Scientist: The nanobody covers a mostly helical surface of an HhH-GPD domain-containing protein from Actinomycetes, where alanines and leucines lie among charged side chains. Numbering runs sequentially along each chain, without an antibody scheme.

The target is: MTTDSRLPIEPITDPRTAFAFLLGVLFNQRMRADQAWPAPHRLAERIRGIAPAHVLALGPDAFAGRFGAAPAIHPFRRTMASRAYAAAELVAARYDGDARRIWAGASAEEFVRRLHEFEGVGERKALVALFVITRQLGIRLAGTAAGYSIRGCGKLAELFHPHHEPLLT

The starting binder is: QVQLVESGGGLVQPGGSLRLSCAASGFTMSDYAWYWVRQAPGKGPEWLSHMFSHNNKKKYTDSVKGRFTISRDNAKNTLYLQMNSLKPDDTAVYYCVALSVSPNVRKYWGQGTQVTVSS

This is the structural model for those sequences.
């Protein structure tokens, strides 16, 4: 059954699409979700790729200049450019350039804890990532998500019916 | 051509302090992101702290926040970790790590320095 993709997010199949997902989580601030999730695609077109190595190869100044150019990728042009570049650095350093390693073999608690290491990712963004990756993208985490509630995610709860969908199944 | 060498480890009592140094020969330090990583016996690596390449901002894992301070001295080509209020759980081998992004993404590791916190 493929009828029910509520958010405009590419399937995660490689380092580029995994990083696009992470950027979508990061950009989910002062933007509507239907604009925040496509923004990594607009960025990828602007700079001709967004895998972490591609972002880093531009360097921080060139990346920030292209990110912040009109039309804006995000309303917080400088702050989000800095955070996106920092995210690419952390994925390259800790996750060997592949953001899928943030959740590979992880429990929900480990995944949330790892996401908090990214600048600008607090509790709300981490919960958004947890529920989108498991409920929309179908990615299975280790163990259970006991102790996490979609109620902290605002309108995400309206997209995923909570009474008939276990958090991790 | 490039080399990272940690020093300053040793035996210290609980509550004590140590300052780790990482001599970064052949690096222009501002071109890299810098990390401290530790590995205790039988455990996976723990990424403690880092300095971002583009803005000198610092970040710490919760287990060391408020006790450890990362810093660097670009003129001396040296990265530091000031460790205060040491606990037995801080016993590990400590590594500095540099992340290069040009021409390709590459990580450089030191050989590590042992820190032992024991009563």
């Amino acid at each position: 059954m493929t009828t029910d993709s509520r958010l405009p997010i590419e399937p995660i199949t490689d380092p580029r699409t995994a990083f696009a997902f992470l950027l979508g989580v990061l950009f989910n601030q002062r933007m509507r979700a239907d604009q925040a999730w496509p923004a990594p695609h607009r960025l990828a077109e602007r700079i001709r790729g967004i895998a972490p190595a591609h972002v880093l190869a531009l360097g921080p100044d060139a990346f920030a200049g292209r990110f912040g150019a009109a039309p804006a990728i995000h309303p917080f042009r400088r702050t989000m450019a800095s955070r996106a570049y920092a995210a690419a650095e952390l994925v390259a350093a800790r996750y060997d350039g592949d953001a899928r390693r943030i959740w590979a073999g992880a429990s929900a608690e480990e995944f949330v804890r790892r996401l908090h290491e990214f600048e600008g990712v607090g509790e709300r963004k981490a919960l958004v990532a947890l529920f989108v990756i498991t409920r929309q993208l179908g990615i299975r985490l280790a163990g259970t998500a006991a102790g996490y509630s979609i109620r902290g995610c605002g309108k995400l709860a309206e997209l995923f019916h909570p009474h008939h969908e276990p958090l991790l199944t | 051509q490039v080399q990272l060498v940690e020093s300053g480890g040793g035996l210290v009592q609980p509550g004590g302090s140590l300052r780790l140094s990482c001599a970064a020969s052949g690096f222009t330090m501002s071109d890299y992101a810098w990390y401290w990583v530790r590995q205790a016996p039988g455990k996976g690596p723990e990424w403690l702290s880092h300095m971002f390449s583009h803005n000198n901002k610092k970040k710490y894992t919760d287990s060391v926040k408020g006790r450890f301070t990362i810093s660097r001295d670009n003129a001396k080509n040296t990265l530091y970790l000031q460790m205060n209020s040491l606990k037995p759980d801080d016993t590990a081998v400590y590594y500095c790590v540099a992340l290069s992004v040009s021409p390709n993404v590459r990580k450089y590791w030191g050989q590590g320095t042992q820190v032992t916190v024991s009563s």

How is each design judged?

Colleague: Against the baseline, meaning the best design so far. Structures and outcomes alike come from computer prediction, with nothing measured in a lab.

Scientist: What happens with S53L in the binder's CDR2 and V105D in CDR3?

Colleague: Predicted affinity falls sharply, and no reliable pose emerges. In the baseline, Ser53 hydrogen-bonds to target Glu89 through backbone and side chain, while Val105 rests against target Ala53 and Leu56. Losing the hydroxyl or placing a charge on that nonpolar patch could each be responsible.

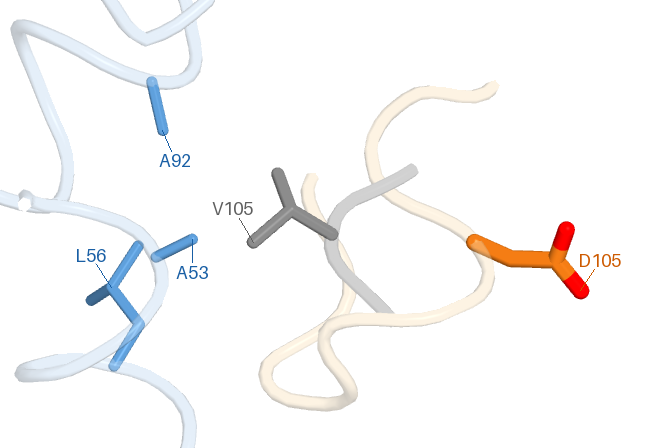
V105D, overlaid on the earlier pose, with the old side chain gray, the new one orange and target Ala53, Leu56 and Ala92 blue. The close-ups each come from a single predicted structure, whose polar contacts are dashed; only those that persist from model to model count as bonds in the text.

Scientist: And Y35R, in CDR1?

Colleague: That design underperforms badly in silico. Tyr35 lies against target Ala93, whereas with arginine the binder cannot be placed confidently. A flexible, charged chain probably covers an alanine less well than a ring does.

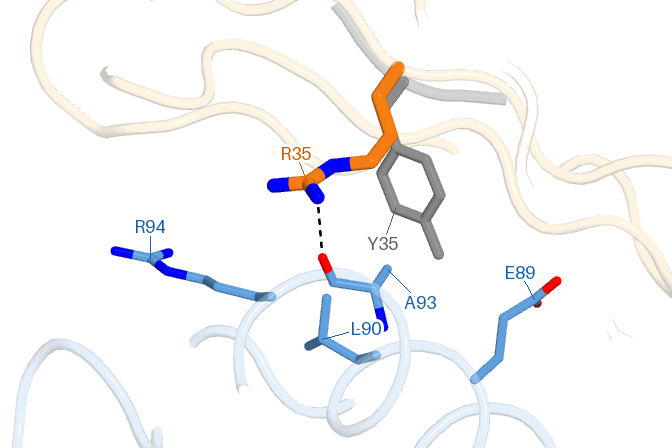
Y35R beside target Glu89, Leu90, Ala93 and Arg94.

Scientist: What about F52R with K57R, both in CDR2?

Colleague: Predicted binding is weaker. Phe52 covers target Ala86, and Lys57 forms a salt bridge with target Glu119. Arginine adds charge to the first contact and reshapes the second, but the new pose is uncertain and neither replacement can be singled out.

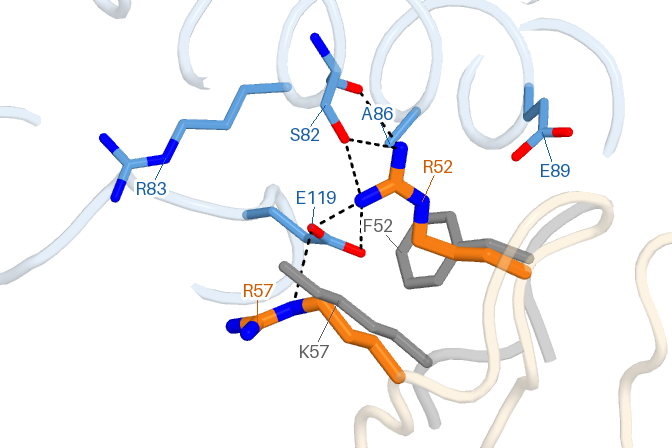
F52R and K57R with target Ser82, Arg83, Ala86, Glu89 and Glu119.

Scientist: How does N55D fare in that loop?

Colleague: It is expected to reduce affinity. Asn55 hydrogen-bonds to target Ser82, while aspartate, charged and lacking the amide donor, finds no lasting partner. The binder's His54 also loses contact with target Ala86.

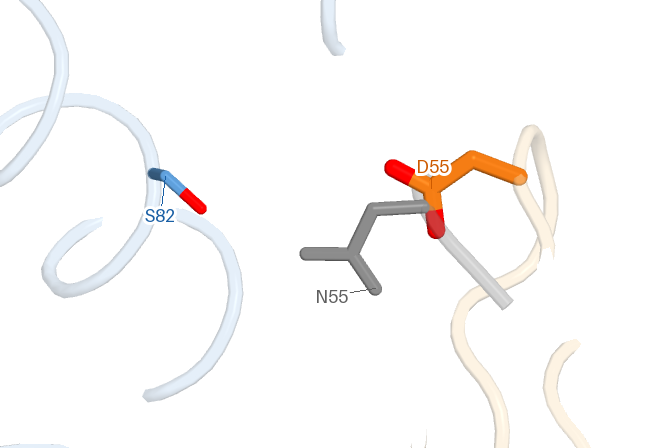
N55D near target Ser82.

Scientist: What does K107F do in CDR3?

Colleague: Predicted binding is much weaker, with no dependable pose. Lys107 touches target Ala93, hydrogen-bonds to its backbone and forms a salt bridge with target Asp96. Phenylalanine can supply neither polar interaction, which likely explains the loss.

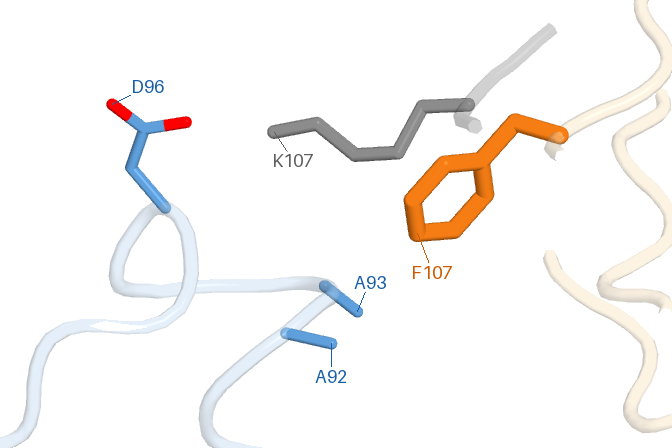
K107F with target Ala92, Ala93 and Asp96.

Scientist: And L99V, also in CDR3?

Colleague: This design outperforms the start in silico and becomes the baseline. Leu99 reaches target Glu89, Ala92 and Ala93; the shorter valine keeps only Ala93. However, binder Ala33, Tyr35 and Phe52 gain contacts with target Glu89, Leu90 and Glu119, respectively. That resettling may outweigh the losses, which include binder Trp47 leaving target Ala93 and binder Val105 leaving target Ala53.

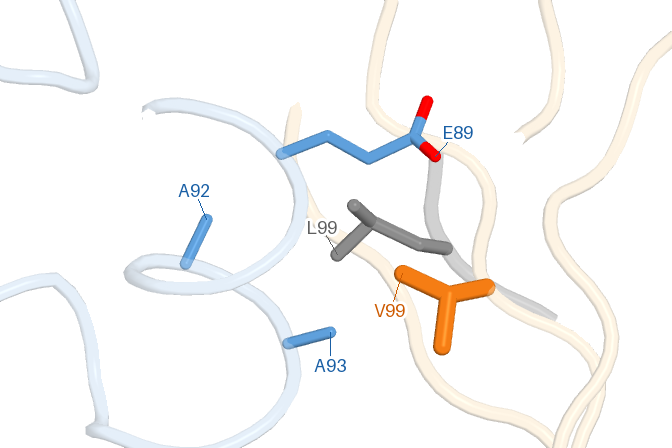
L99V against target Glu89, Ala92 and Ala93.

Scientist: With Val99 in place, what about K59T in CDR2?

Colleague: Predicted affinity falls steeply. Lys59 hydrogen-bonds to the backbone of target His116 and lies along Glu117, a reach threonine probably cannot match. The pose shifts, putting Thr59 against target Ala86 and Glu119. Binder Tyr35 and His50 leave target Leu90, and new contacts elsewhere apparently do not compensate.

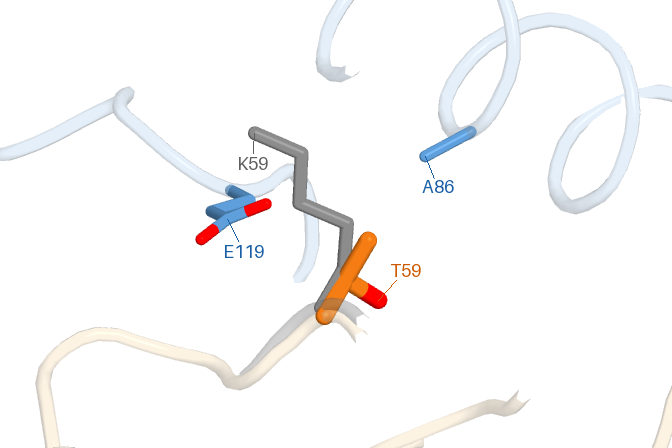
K59T with target Ala86 and Glu119, the old binder overlaid on the new pose.

Scientist: Suppose F52L is combined with V99L?

Colleague: The pair underperforms in silico. Leu52 keeps phenylalanine's contact with target Ala86 but loses Glu119. Leu99 regains target Glu89 and Ala92, while binder Ala33, Tyr35 and Asp62 lose target Glu89, Leu90 and Arg113, respectively. Undoing the valine could account for this, so the effect of F52L is unclear.

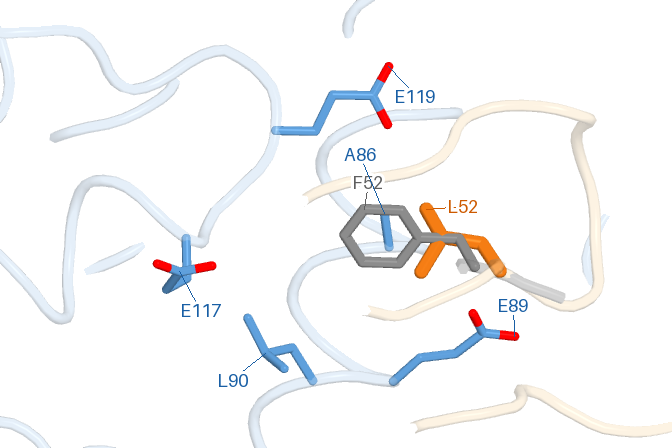
F52L among target Ala86, Glu89, Leu90, Glu117 and Glu119.

Scientist: How about H54F in CDR2?

Colleague: Predicted affinity rises, so Phe54 joins Val99 in the baseline. Both rings sit against target Pro60, Tyr85 and Ala86, but phenylalanine gives up histidine's hydrogen bonds to target Ser82. Binder Asn55 loses its bond to that serine too, and binder Lys57 and Asp62 lose packing against target Glu119 and Arg113. Presumably a more hydrophobic ring suits this largely nonpolar patch enough to offset all that.

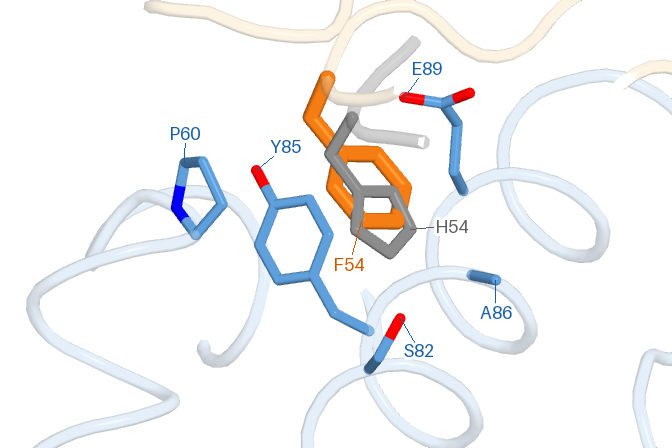
H54F with target Pro60, Ser82, Tyr85, Ala86 and Glu89.

Scientist: What does N55D do on this baseline?

Colleague: Here predicted binding is far weaker. Asn55 now only grazes target Ser82, and aspartate again holds no stable contact. A lost hydrogen bond therefore cannot explain both results. Negative charge may be unwelcome here, perhaps because target Glu119 is nearby.

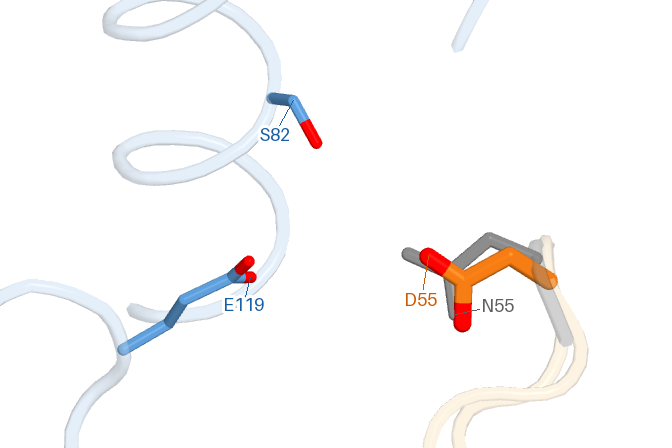
N55D with target Ser82 and Glu119.

Scientist: And N56G, next along CDR2?

Colleague: The replacement is expected to reduce affinity. Neither residue consistently touches the target, and binder Phe52 even gains contact with target Glu89, so the contacts offer no explanation. Glycine might make the loop too flexible.

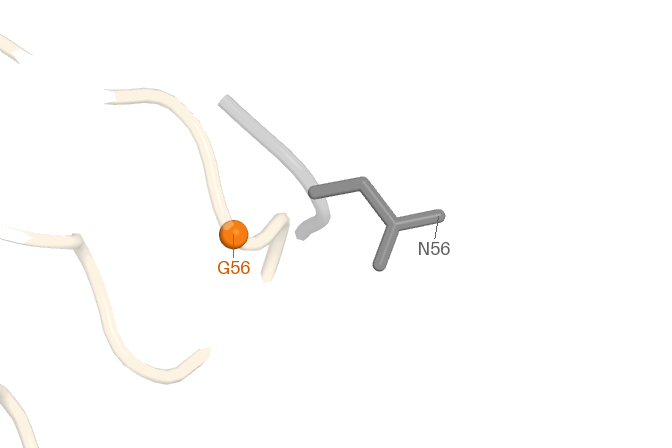
N56G, with no target residue close enough to draw.

Scientist: What comes of F52T alone?

Colleague: Predicted affinity is essentially unchanged, and the baseline keeps Phe52. The ring meets target Ala86 and Glu119, whereas threonine only brushes Ala86 and Glu89. Meanwhile binder Phe54 and Asn55 engage target Ser82, and binder Lys57 meets target Glu119. These neighbours may compensate, suggesting that the ring is dispensable.

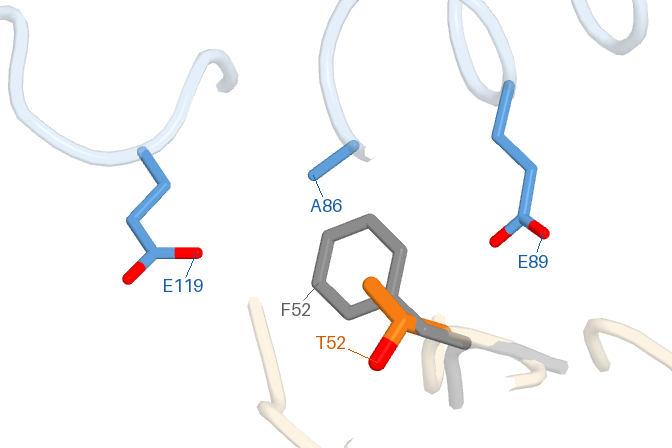
F52T beside target Ala86, Glu89 and Glu119.

Scientist: What about W34M in CDR1 together with V99L?

Colleague: Predicted binding is stronger, and both replacements enter the baseline. Neither Trp34 nor Met34 makes a persistent target contact, while Leu99 again extends beyond target Ala93 to Glu89 and Ala92. Binder Tyr35 gains a hydrogen bond to the backbone of target Glu89, and binder Trp47 and Phe54 pick up target Ala93 and Ser82, respectively. Since valine wins the earlier comparison, either the preference at 99 depends on its surroundings or Met34 helps indirectly; this design cannot separate the two.

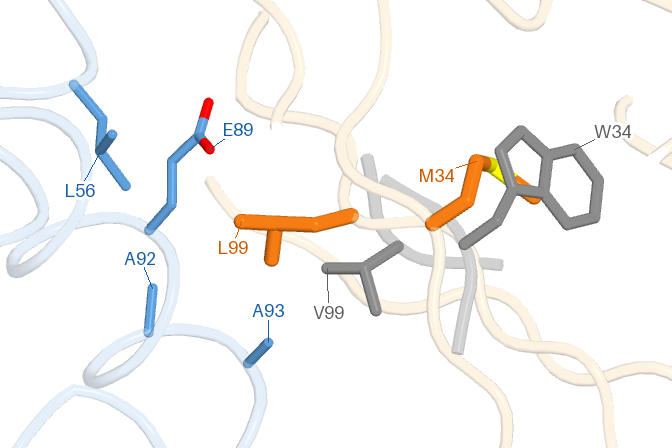
V99L and W34M with target Leu56, Glu89, Ala92 and Ala93.

Scientist: How does K107W do in CDR3?

Colleague: It underperforms by a wide margin in silico, leaving no trustworthy pose. Like phenylalanine, tryptophan cannot reproduce lysine's salt bridge to target Asp96, and its bulk may disrupt the backbone bond to target Ala93. Both results suggest a need for a slender, positive side chain.

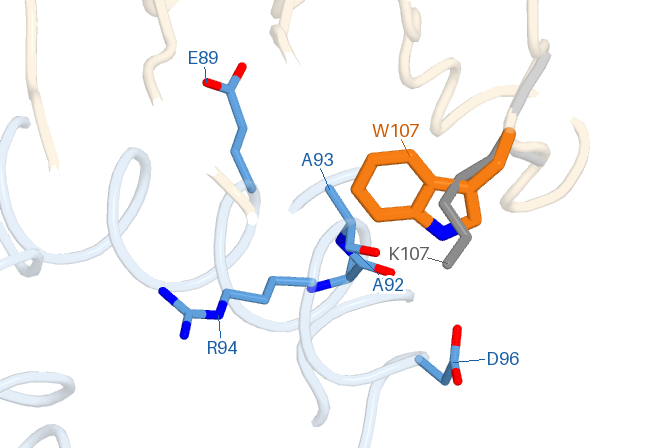
K107W, overlaid on the earlier pose, with target Glu89, Ala92, Ala93, Arg94 and Asp96.

Scientist: And Y32K in CDR1?

Colleague: Predicted affinity falls. Neither tyrosine nor lysine steadily engages the target, so contacts leave this unexplained. The ring might support the loop's shape.

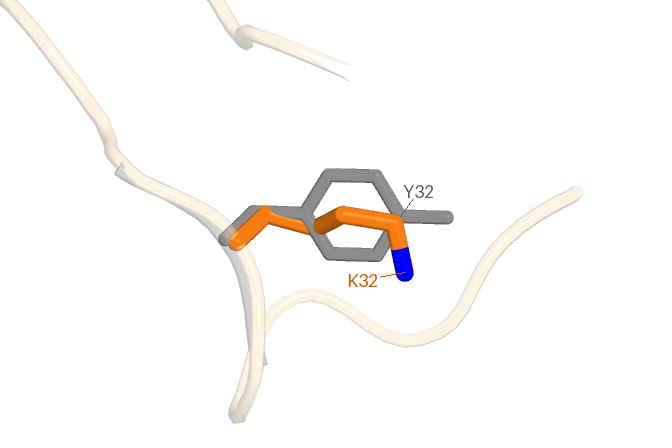
Y32K, with no target residue within drawing range.

Scientist: What happens when N56G is paired with N104G in CDR3?

Colleague: Together they are expected to reduce affinity greatly. Neither position has a stable target contact before or after. Loosening two loops is a possible cause, but the baseline has changed since N56G alone, so the larger loss cannot be assigned to N104G.

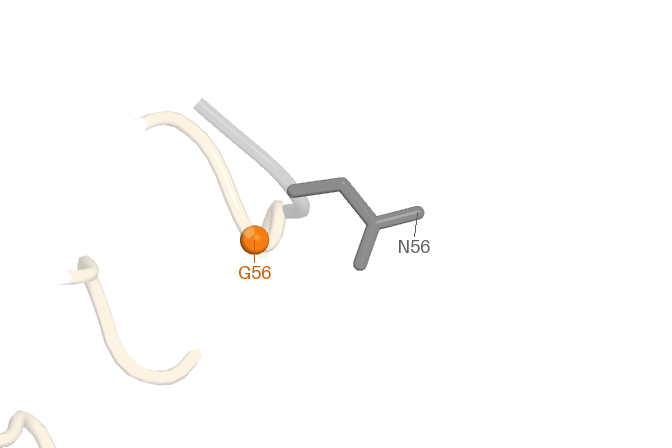
N56G, with no target residue near enough to show.

Scientist: Which design is best overall?

Colleague: The one carrying W34M and H54F, with position 99 back to leucine. It far outperforms the start in silico, and its interface is predicted with confidence.

Its sequence is: QVQLVESGGGLVQPGGSLRLSCAASGFTMSDYAMYWVRQAPGKGPEWLSHMFSFNNKKKYTDSVKGRFTISRDNAKNTLYLQMNSLKPDDTAVYYCVALSVSPNVRKYWGQGTQVTVSS

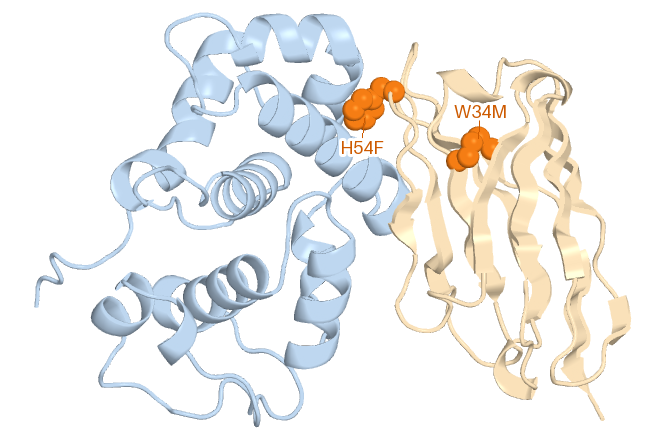
The whole final complex, with the target pale blue, the binder pale orange and side chains differing from the start as orange spheres.

Scientist: So what does this target want from a binder?

Colleague: The predictions favor nonpolar cover for its helices: binder Phe54 on target Pro60, Tyr85 and Ala86; binder Tyr35, Trp47 and Leu99 around target Ala93; and binder Val101 and Val105 on target Leu56 and Ala53. They also favor long, positive side chains, with binder Lys107 reaching target Asp96 and binder Lys59 reaching the backbone of target His116. Binder Ser53 and Lys57 partner target Glu89 and Glu119, though neither is replaced alone.

On the binder, position 52 tolerates threonine, and 99 takes leucine or valine. The predictions argue against aromatics at 107, threonine at 59, arginine at 35 and aspartate at 55. They also disfavor lysine at 32 and glycine at 56, so a loop residue without target contacts is not necessarily free to change.